Biochemist: A tyrosine on a target loop meets two phenylalanines of our 69-residue minibinder. The target is a flavin reductase family protein from Komagataeibacter rhaeticus.

Target sequence: MDKSFREAMSRLASGVCIVATDGVAGRAGATLTSVTSVTDSPGTVLLCLNRNSMSLPAILGNGVLSINILAQTHRPISDCFASPIRHEEKFRNGIWTFSTGRCPALEGSLATLQCSIASSVESGSHTVMFCTVNEIDLHDAPAQPLIYFSRGYVNNQPQT

Starting binder: MSLRELLEAAKEALEDPGQRAFVKGVLQDPKVFAKMEAAYEKTGDVLEALEEVAYQVEDFAYFADGFRR

Computed backbone of the complex, before any changes:
Amino acid sequence: MDKSFREAMSRLASGVCIVATDGVAGRAGATLTSVTSVTDSPGTVLLCLNRNSMSLPAILGNGVLSINILAQTHRPISDCFASPIRHEEKFRNGIWTFSTGRCPALEGSLATLQCSIASSVESGSHTVMFCTVNEIDLHDAPAQPLIYFSRGYVNNQPQT
Amino acid sequence: MSLRELLEAAKEALEDPGQRAFVKGVLQDPKVFAKMEAAYEKTGDVLEALEEVAYQVEDFAYFADGFRR
């Protein structure tokens, strides 16, 4: 199941996101591709975070998060937030807006969703979170999405 | 060579800044480093072990092939 499951999932091309939180439990963030829309009545998404994620305690403790849908130009920032380095160091990469009452928002994202965690379920190594979308910022400038497929970013994946 | 020395060498040899940041994080966090030790003991291969650690600690793990070759 192990390596075949990972291989199968690597073939599902996915948009790359950074989830971020700030609040009483601290500031944290992580790169992920597990964001899925659930319903628009009301706007609801789900996402999955590894139980070992350095970001999970802050996300659950704060009860709020932003989802930043990445553009191709965010690739270095995506790699940074996918690494187990300290959160303070992560947020020195990229241009982030830190507003009272909002989770950190990454400048140039295709969209930023400000969310509250409505419920969560543990499933093996991961926590599944259902998130109510409270605010949506759509960024008007034309930009190409950051896509991950077959263990590489699409525009930088080596070809024969 | 110790695993820590192998990881320091790998970090310096990697051209991709994201891969360098990942290895830096493995070296910084004692809990993550312990997972790296366990993975390296099983595989005997630094790159395979890094892939396994990425799967265990980050949600980009289903894509954990940034260290191939």
């Amino acid at each position: 199941m192990d390596k075949s499951f990972r291989e199968a999932m690597s073939r599902l091309a996915s948009g790359v996101c950074i989830v971020a939180t700030d609040g009483v439990a601290g500031r944290a963030g992580a790169t992920l591709t597990s964001v899925t829309s659930v319903t628009d009545s009301p706007g609801t998404v789900l996402l999955c975070l590894n139980r070992n994620s350095m970001s999970l305690p802050a996300i659950l403790g704060n009860g709020v998060l932003s989802i930043n849908i990445l553009a191709q130009t965010h690739r270095p920032i995506s790699d940074c937030f996918a690494s187990p380095i300290r959160h303070e160091e992560k947020f020195r990469n990229g241009i982030w807006t830190f507003s009272t009452g909002r989770c950190p928002a990454l400048e140039g994202s295709l969209a930023t969703l400000q969310c509250s965690i409505a419920s969560s379920v543990e499933s093996g190594s991961h926590t599944v979170m259902f998130c109510t979308v409270n605010e949506i910022d759509l960024h008007d400038a034309p930009a190409q999405p950051l896509i991950y497929f077959s263990r590489g970013y699409v525009n930088n994946q080596p070809q024969t | 060579m110790s695993l820590r020395e192998l990881l320091e060498a790998a970090k310096e040899a990697l051209e991709d800044p994201g891969q360098r940041a990942f290895v830096k994080g493995v070296l910084q966090d004692p809990k993550v480093f312990a997972k790296m030790e366990a993975a390296y003991e099983k595989t005997g291969d630094v790159l395979e072990a890094l892939e396994e650690v990425a799967y265990q600690v980050e949600d980009f793990a289903y894509f954990a092939d940034g260290f191939r070759r």

Structural biologist: That is the target's Tyr148, which meets the binder's Phe60 and Phe63. All the structures and outcomes we discuss are a computed picture of the interface, with nothing measured at the bench. Each binder mutant is compared with the template, the best design so far.

Biochemist: What does alanine 61 to histidine do?

Structural biologist: It comes out ahead in the prediction and becomes the template. In this binder loop, alanine has no lasting contact, whereas His61 makes a backbone hydrogen bond with the target's Tyr148. The benefit may therefore lie in how the loop sits.

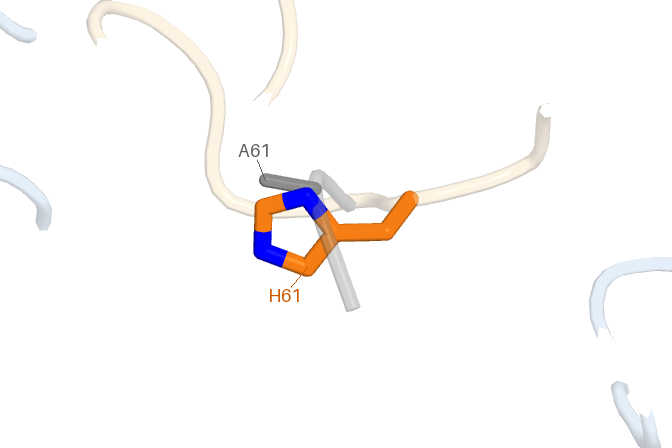
Alanine 61 to histidine, old side chain gray and new orange, with no target residue (blue in other close-ups) near enough to draw. Only one of the repeated predictions is pictured each time, with dashes for its possible hydrogen bonds; the text follows the consensus of the predictions, so the two can differ.

Biochemist: And alanine 21 to leucine with tyrosine 62 to phenylalanine?

Structural biologist: The predicted effect is positive, and both are kept. In helix 2, Ala21 only grazes the target, while leucine reaches its Cys80. In helix 5, Phe62 loses a backbone hydrogen bond to the target's Tyr148 but still leans on it and adds Ala82. Either nonpolar contact could be helping.

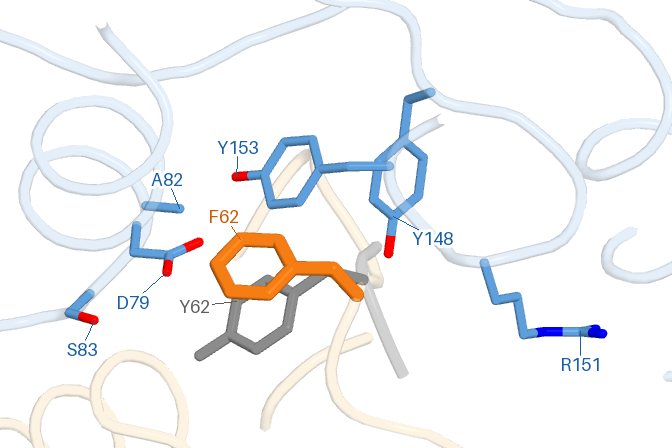
Tyrosine 62 to phenylalanine, with target Ala82 and Tyr148.

Biochemist: Valine 57 to isoleucine, plus aspartate 65 to glutamate?

Structural biologist: The prediction is level, so the template stays. In helix 4, Val57 skims the target's Asn50, Asn52 and Ser53, while isoleucine rests against its Pro84. Neither acid at binder position 65 finds a steady partner.

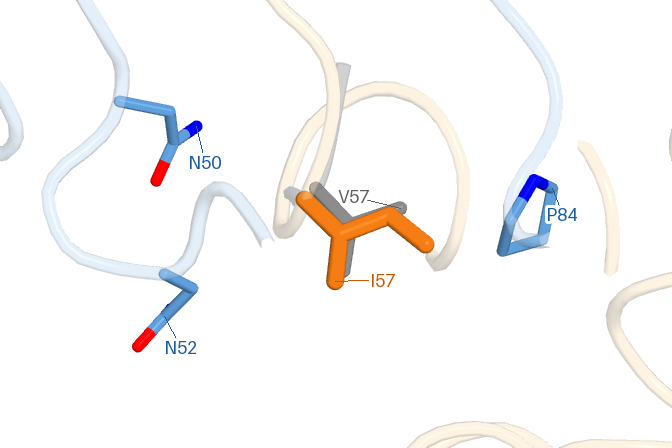
Valine 57 to isoleucine, with target Asn50, Asn52 and Pro84.

Biochemist: How about glycine 25 to phenylalanine, valine 57 to threonine and alanine 64 to tyrosine?

Structural biologist: That mutant underperforms badly in silico and is dropped. It cannot be placed reliably on the target, so contacts offer no explanation. Binder Gly25 lies near the target's Pro84 and Ile85, where a ring may not fit, but any of the edits could be responsible.

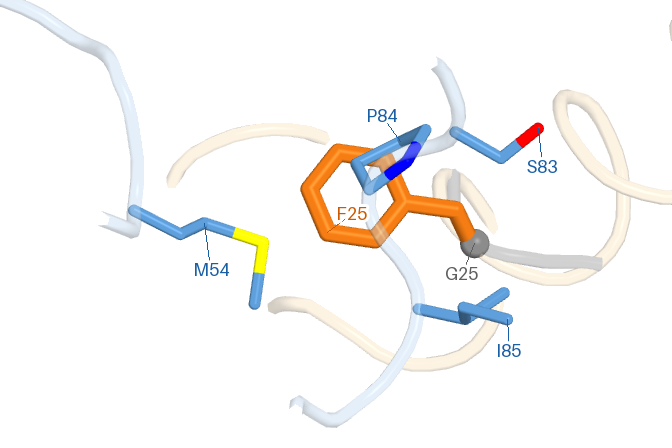
Glycine 25 to phenylalanine, laid onto the earlier pose, with target Pro84 and Ile85.

Biochemist: What about valine 57 to isoleucine alone?

Structural biologist: It ties with the template in the prediction and isn't kept. The extra carbon again reaches the target's Pro84, so a new contact need not mean a better design.

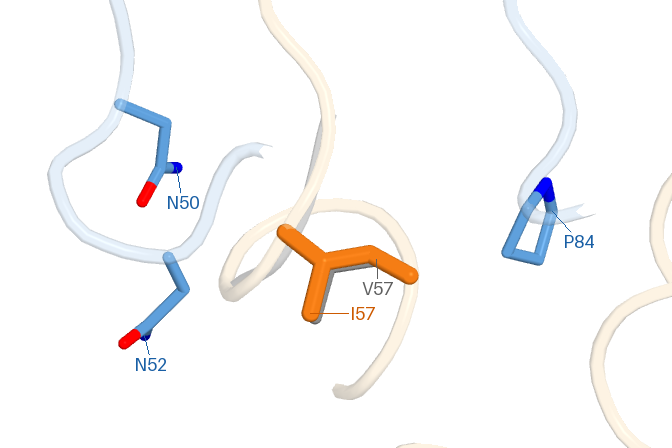
Valine 57 to isoleucine, beside target Asn50, Asn52 and Pro84.

Biochemist: Leucine 21 to aspartate?

Structural biologist: This is predicted to destabilize the complex, so leucine stays. Where leucine sits against the target's Cys80, aspartate only brushes that residue, Ser83 and Ile85. A short, charged side chain probably suits this largely nonpolar patch poorly.

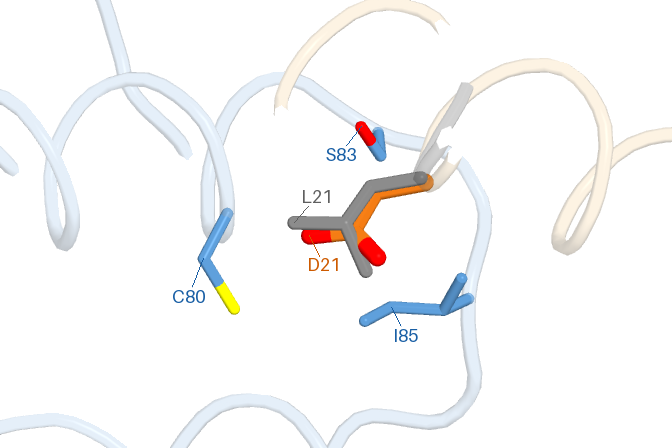
Leucine 21 to aspartate, with target Cys80, Ser83 and Ile85.

Biochemist: What happens with tyrosine 55 to methionine?

Structural biologist: The predicted effect is neutral, and the template stands. Both side chains lie against the target's Arg6 from helix 4, so a ring seems optional. Methionine adds a backbone hydrogen bond to the target's Asn50, while binder Glu52 loses its salt bridge to that arginine.

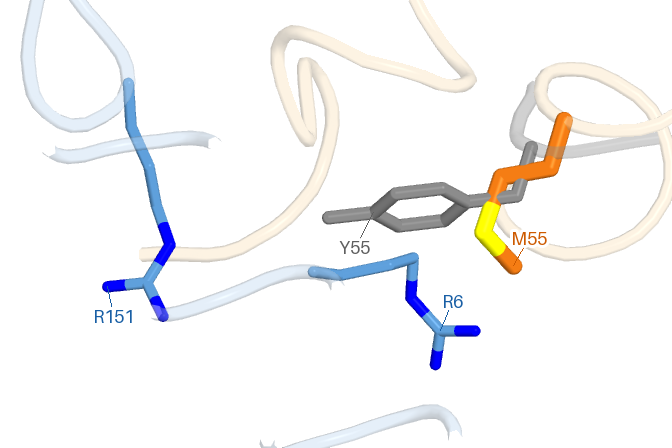
Tyrosine 55 to methionine, with target Arg6 and Arg151.

Biochemist: Aspartate 29 to glutamate, valine 57 to isoleucine and glutamate 58 to serine?

Structural biologist: They make no clear difference in silico, and none is adopted. The longer Glu29 reaches the target's Met54 and pairs with its Arg86, and Ile57 meets its Asn52 and Pro84. Ser58, however, largely gives up glutamate's contact with target Ala82. Gains and losses may cancel.

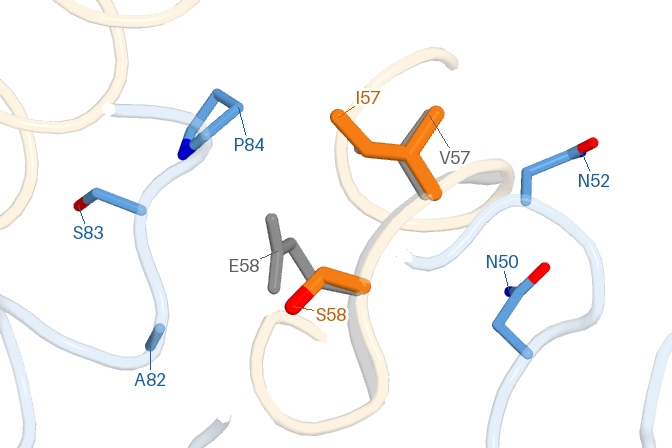
Valine 57 to isoleucine and glutamate 58 to serine, with target Asn52, Ala82 and Pro84.

Biochemist: And valine 57 to isoleucine with phenylalanine 62 to arginine and phenylalanine 63 to leucine?

Structural biologist: This mutant outperforms in silico, and all three edits enter the template. Arg62 leaves the target's Ala82, stays against Tyr148, adds Tyr153 and forms a salt bridge with Asp79. Leu63 settles against the target's Asp79 and Ala82, where phenylalanine made only glancing contacts nearby. Since Ile57 alone is neutral, the helix 5 pair probably supplies the gain.

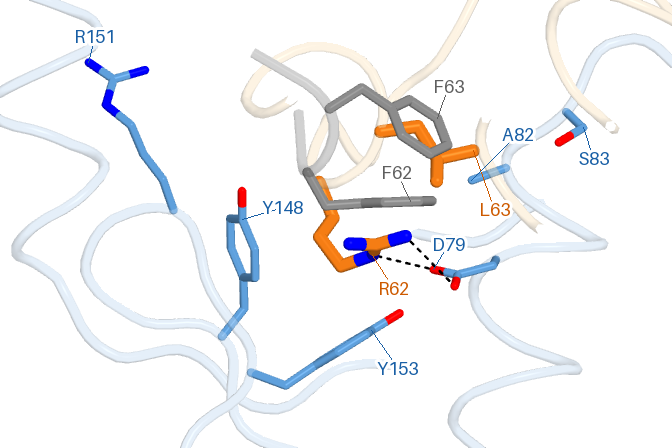
Phenylalanine 62 to arginine and phenylalanine 63 to leucine, with target Asp79, Ala82 and Tyr148.

Biochemist: Phenylalanine 60 to methionine, together with leucine 63 to phenylalanine?

Structural biologist: The pair comes out behind in the prediction and is set aside. Met60 keeps the target's Val16, Thr31, Thr33 and Tyr148 but misses Ala82 and Tyr153, which the ring reaches. Phe63 loses leucine's contacts. Either loss could explain it.

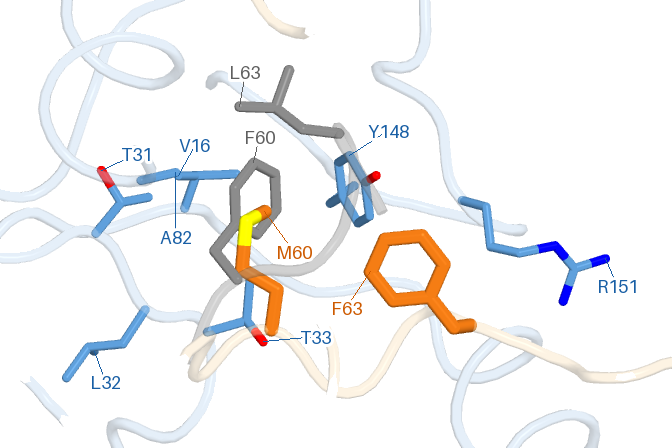
Phenylalanine 60 to methionine and leucine 63 to phenylalanine, with target Val16, Ala82 and Tyr148.

Biochemist: What about phenylalanine 60 to tyrosine?

Structural biologist: It is predicted to stabilize the complex and joins the template. This loop residue stays in the same target pocket, trading Tyr153 for Ser78. A hydroxyl plausibly suits a pocket lined partly by serine and threonines, though no hydrogen bond from it appears.

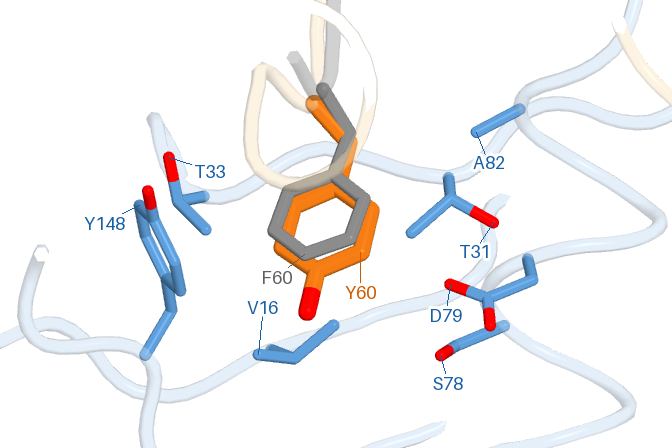
Phenylalanine 60 to tyrosine, with target Val16, Thr31, Thr33 and Ser78.

Biochemist: Leucine 21 to alanine with leucine 63 to phenylalanine?

Structural biologist: The predicted effect is strongly negative, so both leucines remain. In this template Leu21 covers the target's Cys80, Ser83 and Ile85, a patch alanine scarcely reaches. Phe63 abandons target Ala82, and binder Tyr60 loses target Val16 and Thr33, suggesting that the disturbance spreads to the pocket.

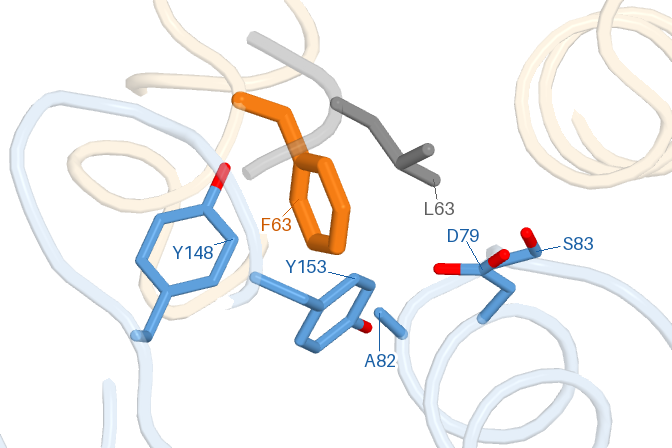
Leucine 63 to phenylalanine, with target Ala82, Tyr148 and Tyr153.

Biochemist: Lysine 24 to arginine and leucine 63 to valine?

Structural biologist: This mutant falls far behind in the prediction and is discarded. Arg24 preserves lysine's salt bridge to the target's Glu89, but the shorter Val63 loses its Ala82, and binder Tyr60 again sheds pocket contacts. Valine is the likelier cause, although it isn't tested alone.

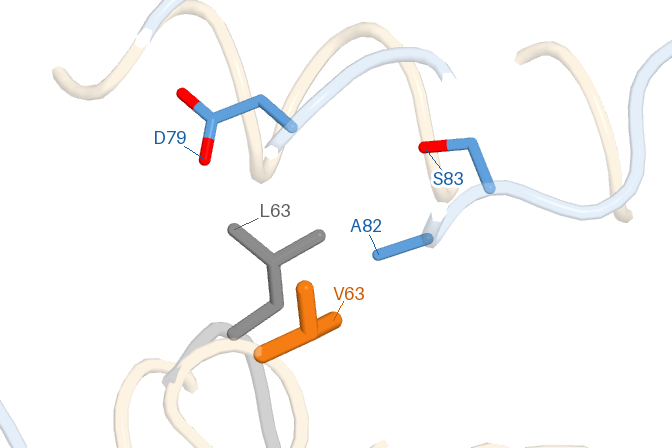
Leucine 63 to valine, with target Asp79, Ala82 and Ser83.

Biochemist: How do glutamate 58 to tryptophan, arginine 62 to phenylalanine and leucine 63 to tryptophan fare?

Structural biologist: They underperform by a wide margin in silico, leaving the template unchanged. Trp58 gains hydrogen bonds to the target's Asn50 and Ala82, but Phe62 cannot pair with its Asp79, and Trp63 comes away from its Ala82. The binder shifts, perhaps to accommodate the bulky rings.

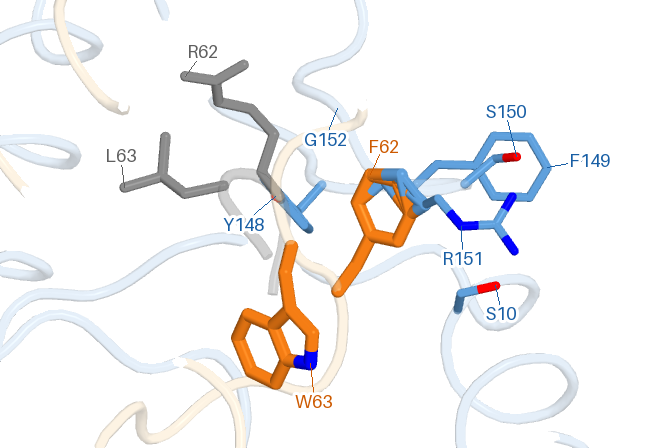
Arginine 62 to phenylalanine and leucine 63 to tryptophan, the old binder laid onto the new pose, with target Tyr148 and Arg151.

Biochemist: Aspartate 59 to glycine?

Structural biologist: That is predicted to destabilize the complex greatly, so aspartate stays. From its loop, Asp59 nestles against the target's Leu32, Leu49 and Asn50, hydrogen bonding to the Asn50 backbone and His126. Glycine keeps almost none of this, and the binder moves. Losing an anchor and loosening the loop may both contribute.

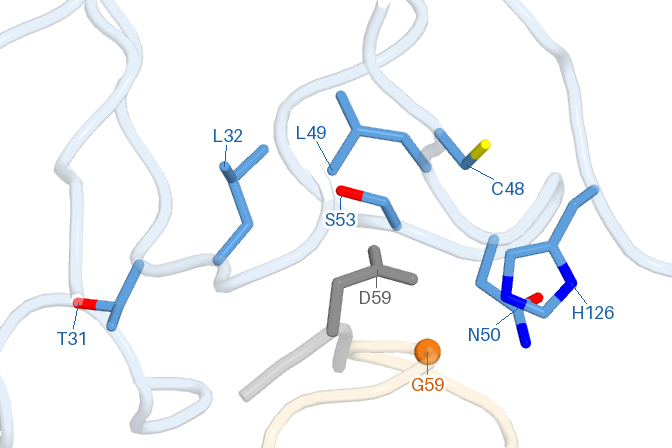
Aspartate 59 to glycine, with target Leu32, Leu49, Asn50 and His126.

Biochemist: And arginine 62 to tyrosine?

Structural biologist: The predicted effect is large and negative, and arginine is retained. Tyrosine makes a backbone hydrogen bond to the target's Tyr148 and touches its Arg151, but forfeits the salt bridge with its Asp79. That pairing seems to outweigh any repulsion between binder Arg62 and the target's nearby Arg75.

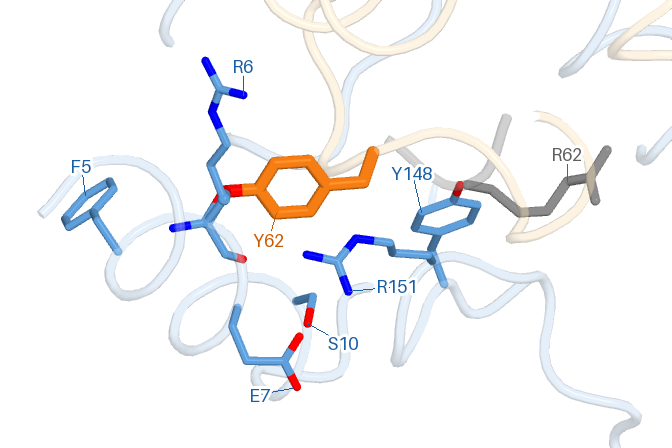
Arginine 62 to tyrosine, the old binder laid onto the new pose, with target Tyr148 and Arg151.

Biochemist: Which design is best overall?

Structural biologist: The current template, carrying Leu21, Ile57, Tyr60, His61, Arg62 and Leu63. It comes out far ahead of the start in the prediction, with a confidently modelled interface.

Final binder: MSLRELLEAAKEALEDPGQRLFVKGVLQDPKVFAKMEAAYEKTGDVLEALEEVAYQIEDYHRLADGFRR

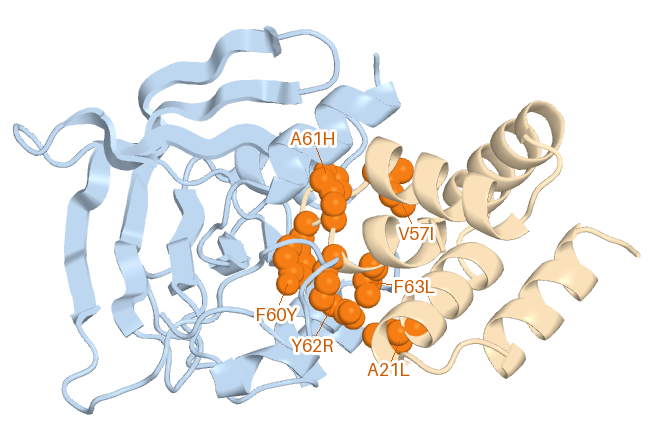
The final complex, target pale blue and binder pale orange, with side chains that differ from the start as orange spheres.

Biochemist: So what does this target want from a binder?

Structural biologist: The predictions favor an aspartate at binder position 59, hydrogen bonding to the target's Asn50 and His126, and a ring at 60, preferably tyrosine, in the pocket by the target's Val16 and Ser78. They favor arginine at 62, facing target Asp79, and leucine at 21, against target Cys80 and Ile85. Leucine also looks best at 63, against target Ala82, though that position only changes alongside others. Histidine is preferred to alanine at 61, despite having no steady contact in the final complex, while 55 and 57 tolerate methionine and isoleucine, respectively.

On the same evidence, avoid glycine at 59, aspartate at 21 and a ring in place of Arg62. Be wary, too, of alanine at 21, valine or aromatics at 63 and bulk at 25, each of which appears in combinations that underperform in silico.